# Fitting a nanobody to the acid-rimmed strands of Immunity protein 10

This site on Immunity protein 10, from Paenibacillus, poses two chemical problems at once. Its strands expose aromatic and aliphatic side chains, while nearby loops carry aspartates and glutamates. A binder must cover the greasy surface without stranding those charges away from water or a partner.

Every verdict on binding here, like every structure, is computed rather than measured.

Target sequence: MKTLLHANFLYAQIDEEIDVLMIGFADDEFDTQEYILLQKTLNPNEEDMEAGFDKVHITYNGESQSLYGGIKKFVVTRNRIEIILNEEASEILNSQAVIEINYDQDKTDINEFQNYFIQLFSNEKDVYYFDF

Starting nanobody: EVQLVESGGGLVQPGGSLTLSCAASGSSISTYTMAWYRQAPGKKRELVAGILRNGSAFYMDSVKGRFTISRDNAKNSVYLQMNSLRAEDTAVYYCAASEGFLTPPDYWGQGTLVTVSS

Backbone model:
């Protein structure tokens, strides 16, 4: 079984003052009811790494459903992303072990996000996959 | 159409706590994503925390576990509880309202200064 998010709004930005990458997927830009937010500190210092901020932070629908780490696979296709979670992550996010993010390939060119995805997982071996 | 006025800033010791308030007028905040931004001297303004119209909150890494954003639509107000304050939290803090998720804010307050210093 999968947790489904129909993403009609996709967002990515790097805040260069603090070197934080943010990637967001939301069901609606204005009346958001479901969303995923991915964050990563890109150039972590020693204190950041001790706090675990060098890992990808995932939020599903609010801070009470969020954690650092826990993503086993991140598979991107033309019309969907599949996020495969370890057991701890799925429990904390209150989701299924697989989250499927669907987007309309006619409205969203997922290739525009590829460099953001690469940076998001740059220090995590065998997690990011791009399947056109 | 929405006016935002921040209050509660001041001087605080490292490790201390402070609560910021944002009072809105002109229109209800119930349909807006509300957020706090901050701008340290010589830096660009940065997002700190946001809260969706349905109460769902999110935070930047630098404040996770220390700051809590909340909203009270009945009082037309937004709050930022800041705990375990550090010198790097020193900034002017701005309340902002956006129509969309993570879209640029449509309305800004004039800011309130928080100084964390011994």
């Amino acid at each position: 079984m999968k947790t489904l998010l129909h993403a009609n709004f996709l967002y990515a930005q790097i805040d260069e003052e603090i070197d934080v990458l943010m990637i967001g997927f939301a069901d609606d830009e204005f009346d958001t009811q479901e969303y995923i937010l991915l964050q990563k500190t890109l150039n972590p210092n020693e204190e950041d790494m001790e706090a675990g901020f060098d890992k990808v932070h995932i939020t599903y629908n609010g801070e009470s459903q969020s954690l650092y780490g826990g993503i086993k696979k991140f598979v991107v296709t033309r019309n969907r992303i599949e996020i495969i979670l370890n057991e701890e992550a799925s429990e904390i996010l209150n989701s299924q072990a697989v989250i499927e993010i669907n987007y309309d390939q006619d409205k969203t060119d997922i290739n525009e996000f590829q460099n953001y995805f690469i940076q998001l997982f740059s220090n995590e071996k065998d997690v990011y996959y791009f399947d056109f | 159409e929405v006016q935002l006025v921040e209050s509660g800033g001041g001087l605080v010791q490292p490790g201390g706590s402070l609560t910021l308030s944002c009072a809105a007028s002109g229109s209800s905040i119930s349909t807006y994503t509300m957020a706090w931004y901050r701008q340290a001297p010589g830096k660009k303004r940065e997002l700190v925390a946001g809260i969706l119209r349905n109460g769902s909150a999110f935070y930047m890494d630098s404040v996770k576990g220390r700051f809590t954003i909340s909203r009270d639509n009945a009082k037309n107000s937004v709050y930022l509880q800041m705990n375990s304050l550090r010198a790097e939290d020193t900034a002017v803090y701005y309340c902002a309202a956006s129509e969309g998720f993570l879209t640029p804010p449509d309305y800004w307050g004039q800011g309130t200064l928080v100084t964390v210093s011994s």

Numbering is sequential along each chain, with no antibody scheme. All mutations are in the binder, and each variant is built from and compared with the reference, the best design so far.

## 1. Positions 52 and 99

Once leucine 52 to glutamine and glutamate 99 to phenylalanine are introduced, predicted binding becomes far weaker. Binder Leu52 rests against target Thr32 and Tyr35, and binder Glu99 against target Phe30. Polar glutamine may suit that packing poorly, but no reliable pose emerges to check this.

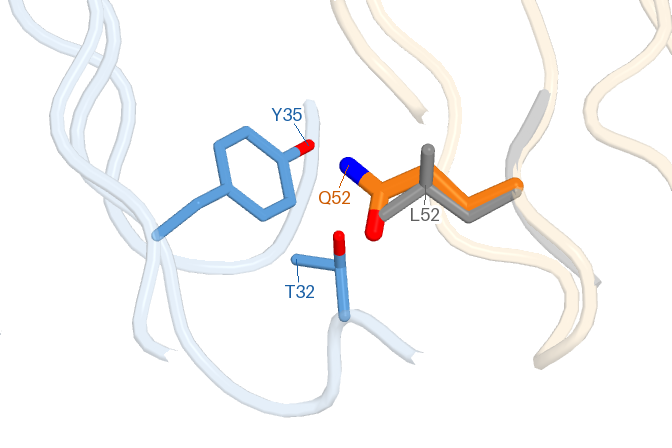
Leucine 52 to glutamine, overlaid on the earlier pose near target Thr32 and Tyr35, with the old side chain gray, the new orange and target residues blue. These views use one predicted model apiece and draw its polar contacts as dashes; the discussion ignores those that don't recur across predictions.

## 2. Positions 52, 53 and 102

As a result of leucine 52 to glutamine, arginine 53 to isoleucine and leucine 102 to methionine, predicted affinity drops sharply. The variant cannot be placed confidently. Isoleucine cannot keep arginine's salt bridge to target Asp31, though replacing either packed leucine could also matter.

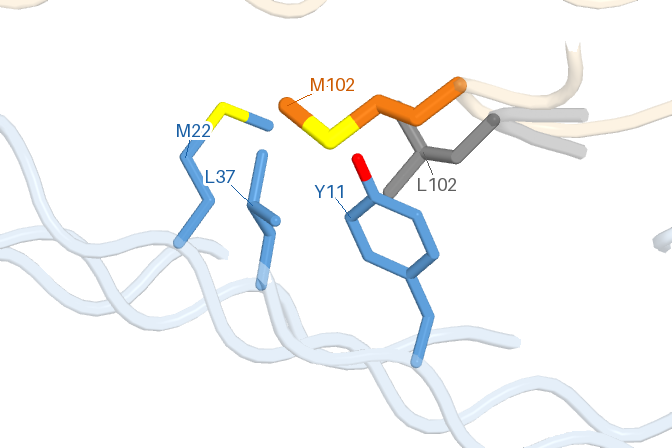
Leucine 102 to methionine, overlaid near target Tyr11, Met22 and Leu37.

## 3. Positions 53, 59 and 101

This variant carries arginine 53 to lysine, tyrosine 59 to alanine and phenylalanine 101 to tyrosine, and its modelled binding is much weaker. Alanine removes a ring beside target Glu63, while tyrosine brings a hydroxyl toward target Phe9 and Ala26. With the pose uncertain, the cause stays open.

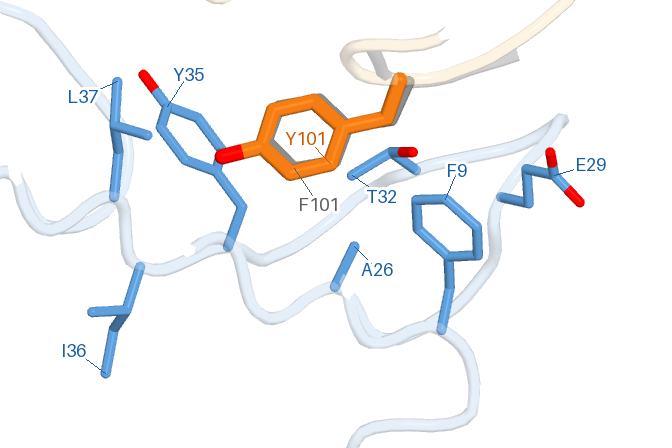
Phenylalanine 101 to tyrosine among target Phe9, Ala26 and Tyr35.

## 4. Position 100

Once glycine 100 to arginine is introduced, the nanobody is predicted to bind far more tightly, becoming the reference. Glycine only grazes target Glu29 and Phe30. Arginine lies against both and Phe9, and forms a salt bridge with Glu29, a plausible benefit.

The pose also shifts, so the gain may not be purely local: binder Lys43 pairs with target Glu47, while binder Arg53 releases target Asp31.

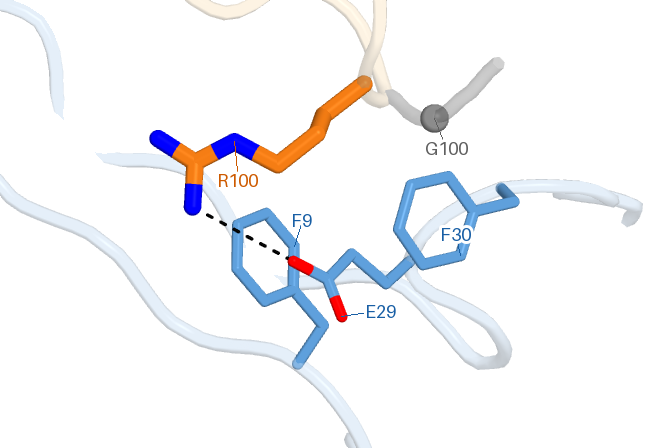
Glycine 100 to arginine beside target Phe9, Glu29 and Phe30.

## 5. Positions 54, 100 and 103

With asparagine 54 to histidine, arginine 100 to asparagine and threonine 103 to phenylalanine, expected affinity falls steeply. No dependable pose results. The charge facing target Glu29 is gone, and binder Asn54's hydrogen bonds to target Thr32 and Gln33 may also suffer.

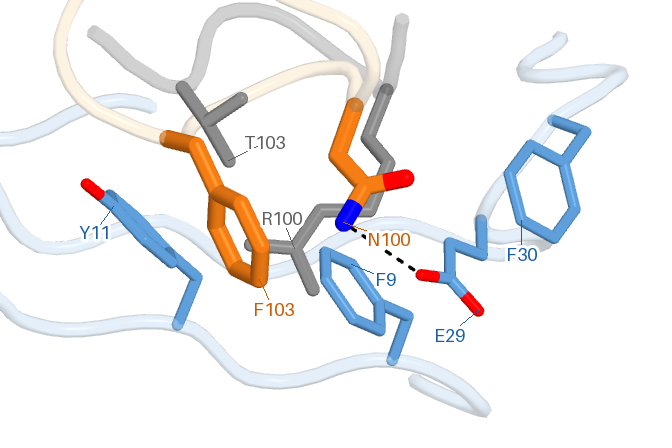
Arginine 100 to asparagine and threonine 103 to phenylalanine near target Phe9, Tyr11 and Glu29.

## 6. Positions 101 and 104

Here the variant combines phenylalanine 101 to serine with proline 104 to tyrosine, and computed binding is far weaker. Serine probably cannot replace a ring nestled among target Phe9, Tyr11 and Tyr35, and losing proline may loosen the CDR3 loop. The bound arrangement is unresolved.

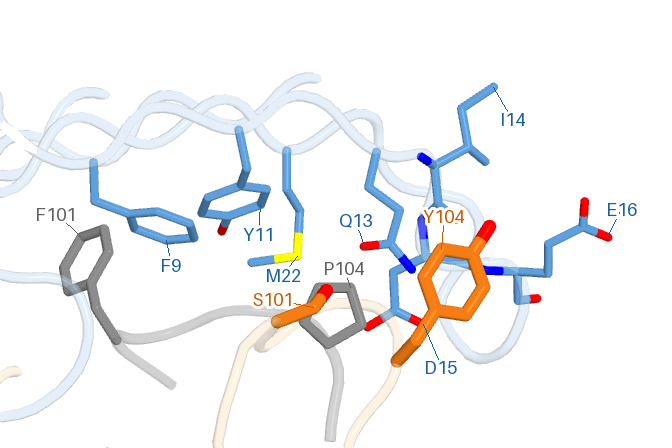
Phenylalanine 101 to serine and proline 104 to tyrosine, overlaid near target Phe9, Tyr11 and Met22.

## 7. Positions 59, 99 and 100

Once tyrosine 59 to arginine, glutamate 99 to phenylalanine and arginine 100 to glycine are introduced, predicted binding tightens. All three carry forward.

In a shifted pose, binder Arg59 adds a salt bridge to target Glu63, where tyrosine offered only packing, and its backbone bonds to target Gln39. Binder Phe99 settles against target Phe30, which glutamate scarcely reached in the previous reference. Together these gains appear to outweigh the lost bridge to target Glu29.

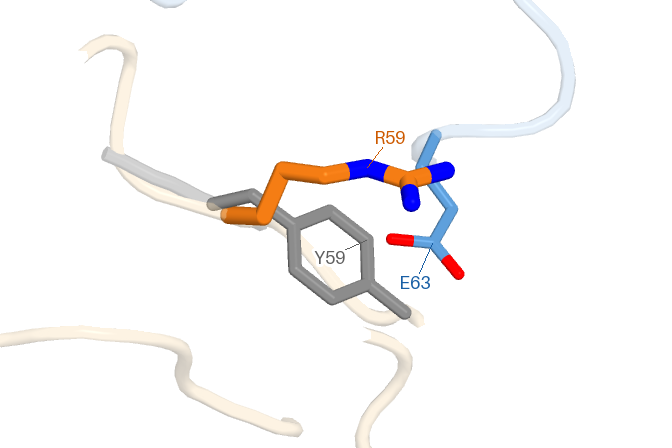
Tyrosine 59 to arginine beside target Glu63, with the old binder overlaid on the new pose.

## 8. Positions 53 and 101

As a result of arginine 53 to lysine and phenylalanine 101 to methionine, predicted affinity increases, and both join the reference. Lysine, like the arginine it replaces, bonds to target Phe30's backbone and pairs with Asp31.

Methionine keeps the backbone bond to target Glu29 and the packing against Tyr35 and Leu37, trading Phe9 and Ala26 for Thr32. Elsewhere, binder Arg59 gains hydrogen bonds to target His57 and Tyr68. Neither mutation can be credited alone.

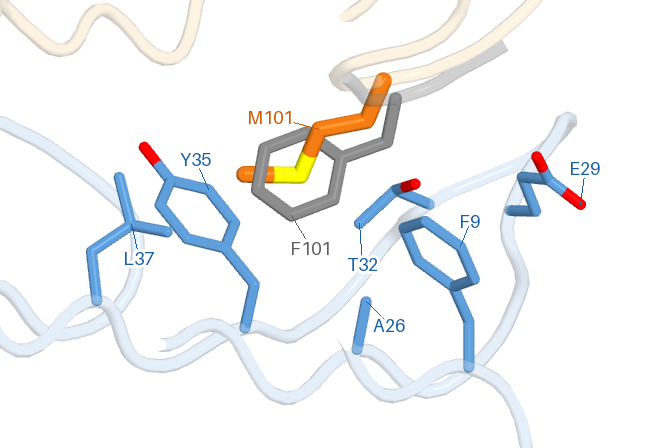
Phenylalanine 101 to methionine among target Thr32, Tyr35 and Leu37.

## 9. Positions 58 and 102

This variant pairs phenylalanine 58 to valine with leucine 102 to phenylalanine, and its modelled binding is far weaker. Binder Phe102 reaches additional target residues, Phe9 and Leu37. However, binder Val58 leaves target Leu37 for Tyr35, and binder Arg59 loses its bond to target Tyr68. Extra packing in one place need not help overall.

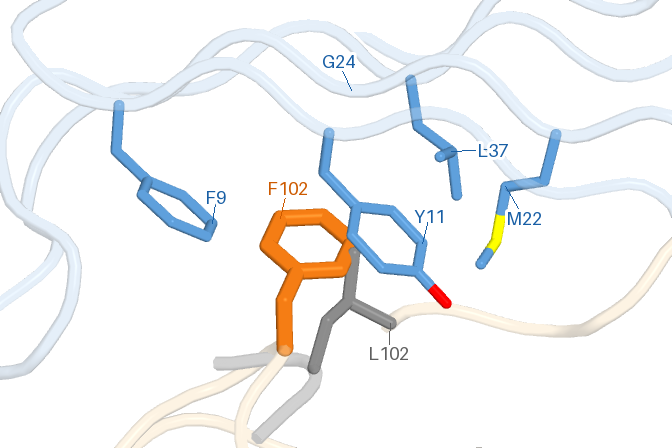
Leucine 102 to phenylalanine among target Phe9, Tyr11, Met22 and Leu37.

## 10. Positions 59 and 101

Once arginine 59 to tyrosine and methionine 101 to phenylalanine restore the starting residues, the nanobody is expected to bind much more weakly. Phenylalanine regains target Phe9 and Ala26, but tyrosine lacks arginine's salt bridge to target Glu63 and hydrogen bonds to His57 and Tyr68, a likely cost.

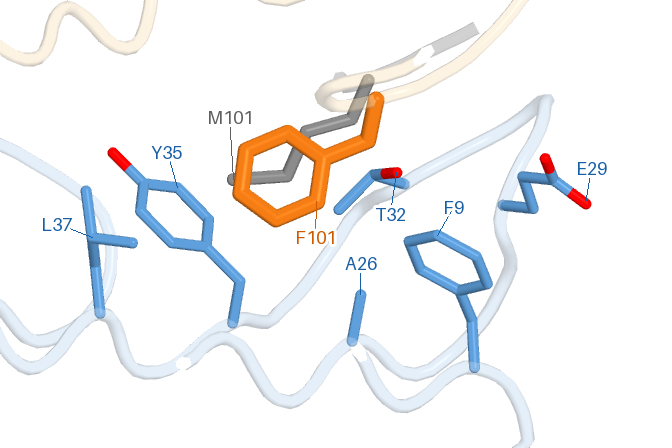
Methionine 101 to phenylalanine among target Phe9, Ala26 and Tyr35.

## 11. Positions 54 and 59

Following asparagine 54 to serine and arginine 59 to tyrosine, computed affinity decreases greatly. Tyrosine again removes the charge facing target Glu63. The pose is unreliable, and serine's share of the loss is unknown.

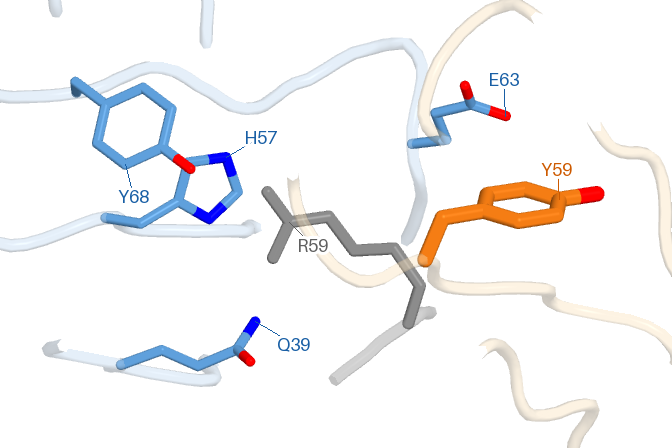
Arginine 59 to tyrosine near target His57, Glu63 and Tyr68.

## 12. Position 59

Arginine 59 to asparagine is assessed alone, and predicted binding is weaker than the reference's. Asparagine makes backbone hydrogen bonds with target Gln39 and Glu63, but the salt bridge and the bonds to target His57 and Tyr68 disappear. This suggests that arginine's reach and charge matter.

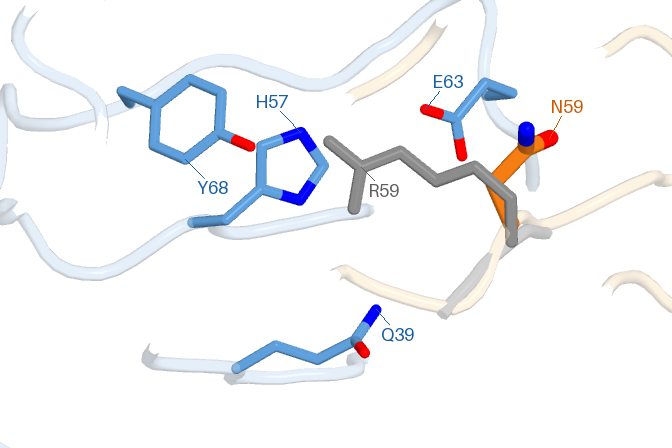
Arginine 59 to asparagine near target Gln39, His57, Glu63 and Tyr68.

## 13. Position 52

Once leucine 52 to phenylalanine is introduced, modelled binding becomes far weaker. The ring still touches target Thr32 and Tyr35, yet binder Lys53 loses its bridge to target Asp31, and binder Ser56 its hydrogen bonds to target Tyr35 and Asn61. The added bulk seems to displace its CDR2 neighbors.

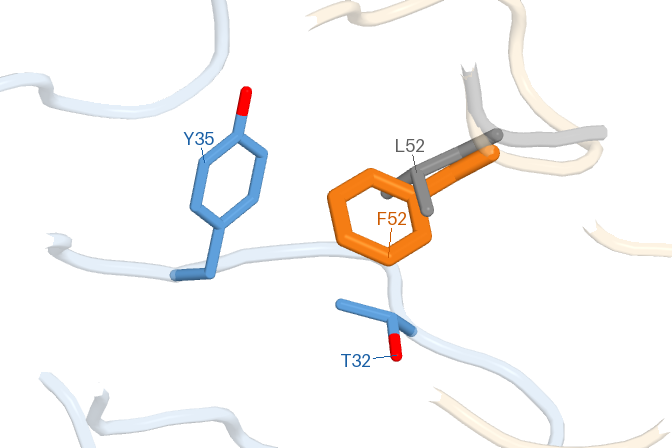
Leucine 52 to phenylalanine against target Thr32 and Tyr35.

## 14. Positions 54 and 59

As a result of asparagine 54 to arginine and arginine 59 to leucine, predicted affinity falls sharply. Binder Arg54 pairs with target Asp31, but binder Lys53 loses that partner, so the bridge merely changes hands. Leucine still touches target Glu63 but cannot supply arginine's polar side-chain bonds.

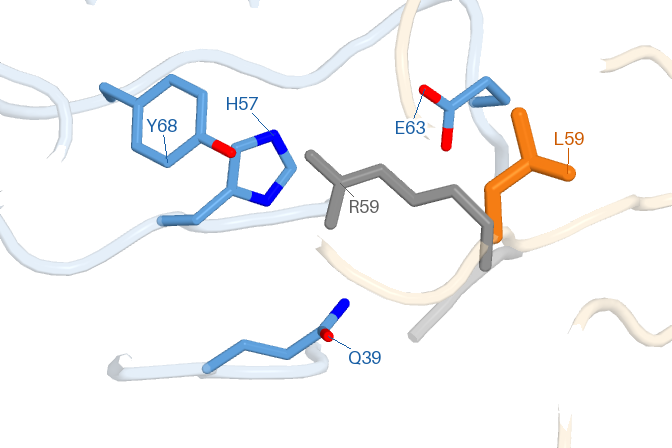
Arginine 59 to leucine near target His57, Glu63 and Tyr68.

## 15. Position 54

The variant here is asparagine 54 to glycine, and its computed binding is much weaker. Asparagine only brushes target Thr32 and Gln33, and glycine makes no lasting contact, so local contacts do not explain this. A floppier loop might, since hydrogen bonds vanish at binder Lys44, Ser56 and Arg59.

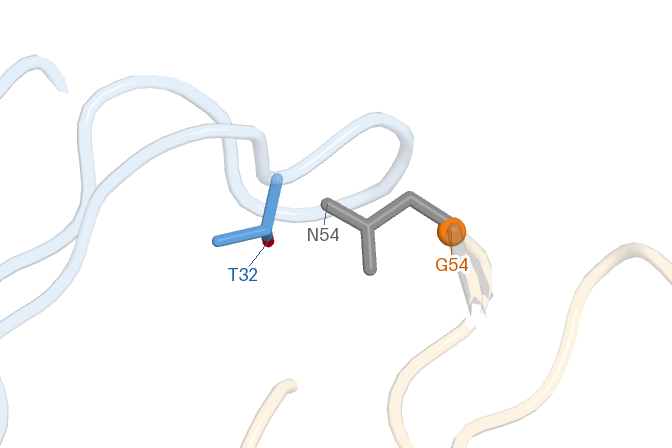
Asparagine 54 to glycine near target Thr32, with the old binder overlaid on the new pose.

## 16. Positions 56, 58 and 103

Once serine 56 to leucine, phenylalanine 58 to leucine and threonine 103 to serine are introduced, expected binding weakens greatly. Binder Leu56 forfeits hydrogen bonds to target Tyr35, Asn61 and Gly62, and binder Leu58 hardly reaches target Leu37. A new bond from binder Ser103 to target Glu29 apparently cannot compensate.

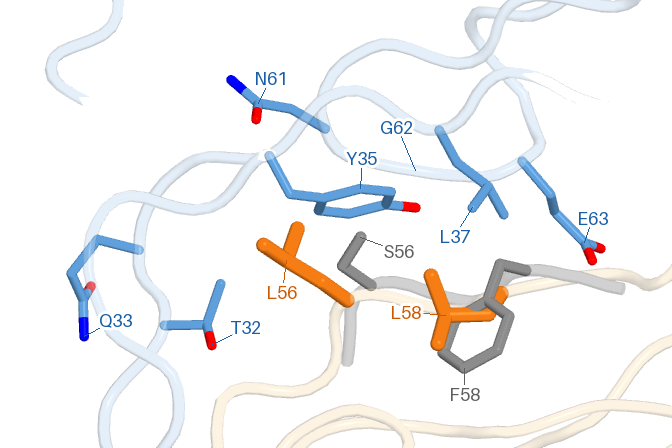
Serine 56 to leucine and phenylalanine 58 to leucine near target Tyr35, Leu37 and Asn61.

## 17. Position 58

With phenylalanine 58 to valine alone, predicted affinity drops steeply. No trustworthy pose emerges, but valine is probably too short to replace the ring against target Leu37, consistent with variants 9 and 16.

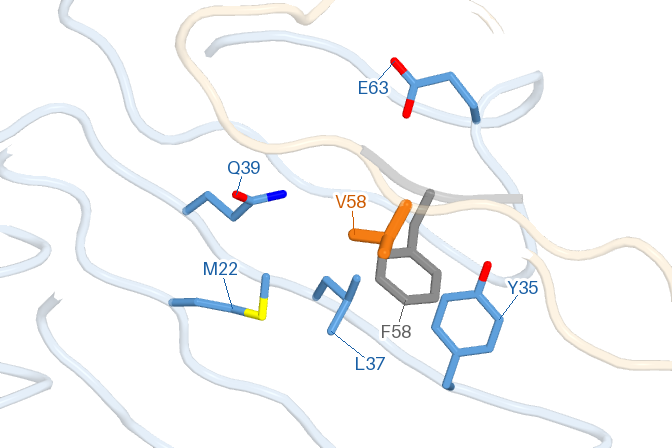
Phenylalanine 58 to valine, overlaid near target Tyr35 and Leu37.

## 18. Positions 54 and 103

This variant combines asparagine 54 to glutamine with threonine 103 to isoleucine, and modelled binding is far weaker. Glutamine lengthens a side chain that hardly meets the target, while isoleucine removes a hydroxyl beside target Glu29 and Phe30. Without a credible pose, contacts cannot explain the loss.

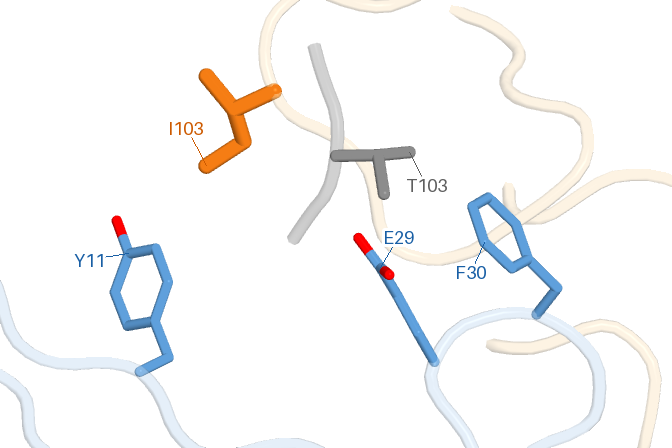
Threonine 103 to isoleucine, overlaid near target Tyr11, Glu29 and Phe30.

## What this target wants

The best design is variant 8, predicted to bind far better than the start, with a confidently modelled interface. It carries arginine 53 to lysine, tyrosine 59 to arginine, glutamate 99 to phenylalanine and phenylalanine 101 to methionine.

Final sequence: EVQLVESGGGLVQPGGSLTLSCAASGSSISTYTMAWYRQAPGKKRELVAGILKNGSAFRMDSVKGRFTISRDNAKNSVYLQMNSLRAEDTAVYYCAASFGMLTPPDYWGQGTLVTVSS

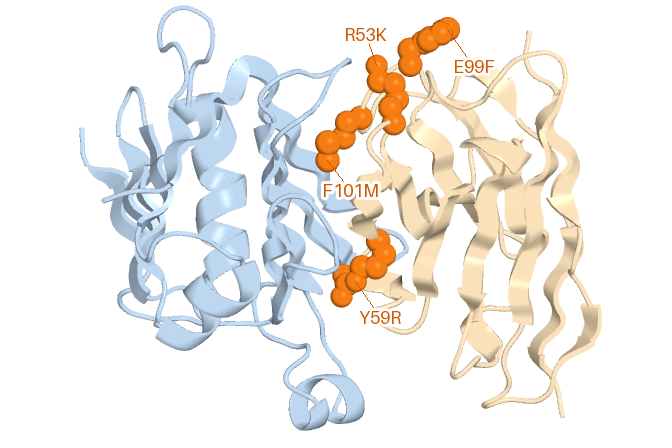
The final complex, with the target pale blue, the binder pale orange and side chains that differ from the start as orange spheres.

In CDR2, the predictions favor positive charges facing the acidic loops: binder Arg59 at target Glu63, and binder Lys53 at target Asp31. Around these they favor a close fit, with leucine at 52 and a small hydrogen-bonding serine at 56 against target Tyr35, and an aromatic ring at 58 on target Leu37.

In CDR3, they favor hydrophobic cover: binder Phe99 on target Phe30, binder Met101 on target Tyr35 and Leu37, and binder Leu102 on target Tyr11 and Met22. The binder's Lys53, Phe99 and Met101 are never tested alone, and each also appears in a variant with much weaker predicted binding, so their individual value is uncertain.

The predictions argue against enlarging binder position 52 to a ring, shrinking 58, removing the charge at 59, or putting glycine at 54, where even a lightly touching residue may help hold the loop in shape.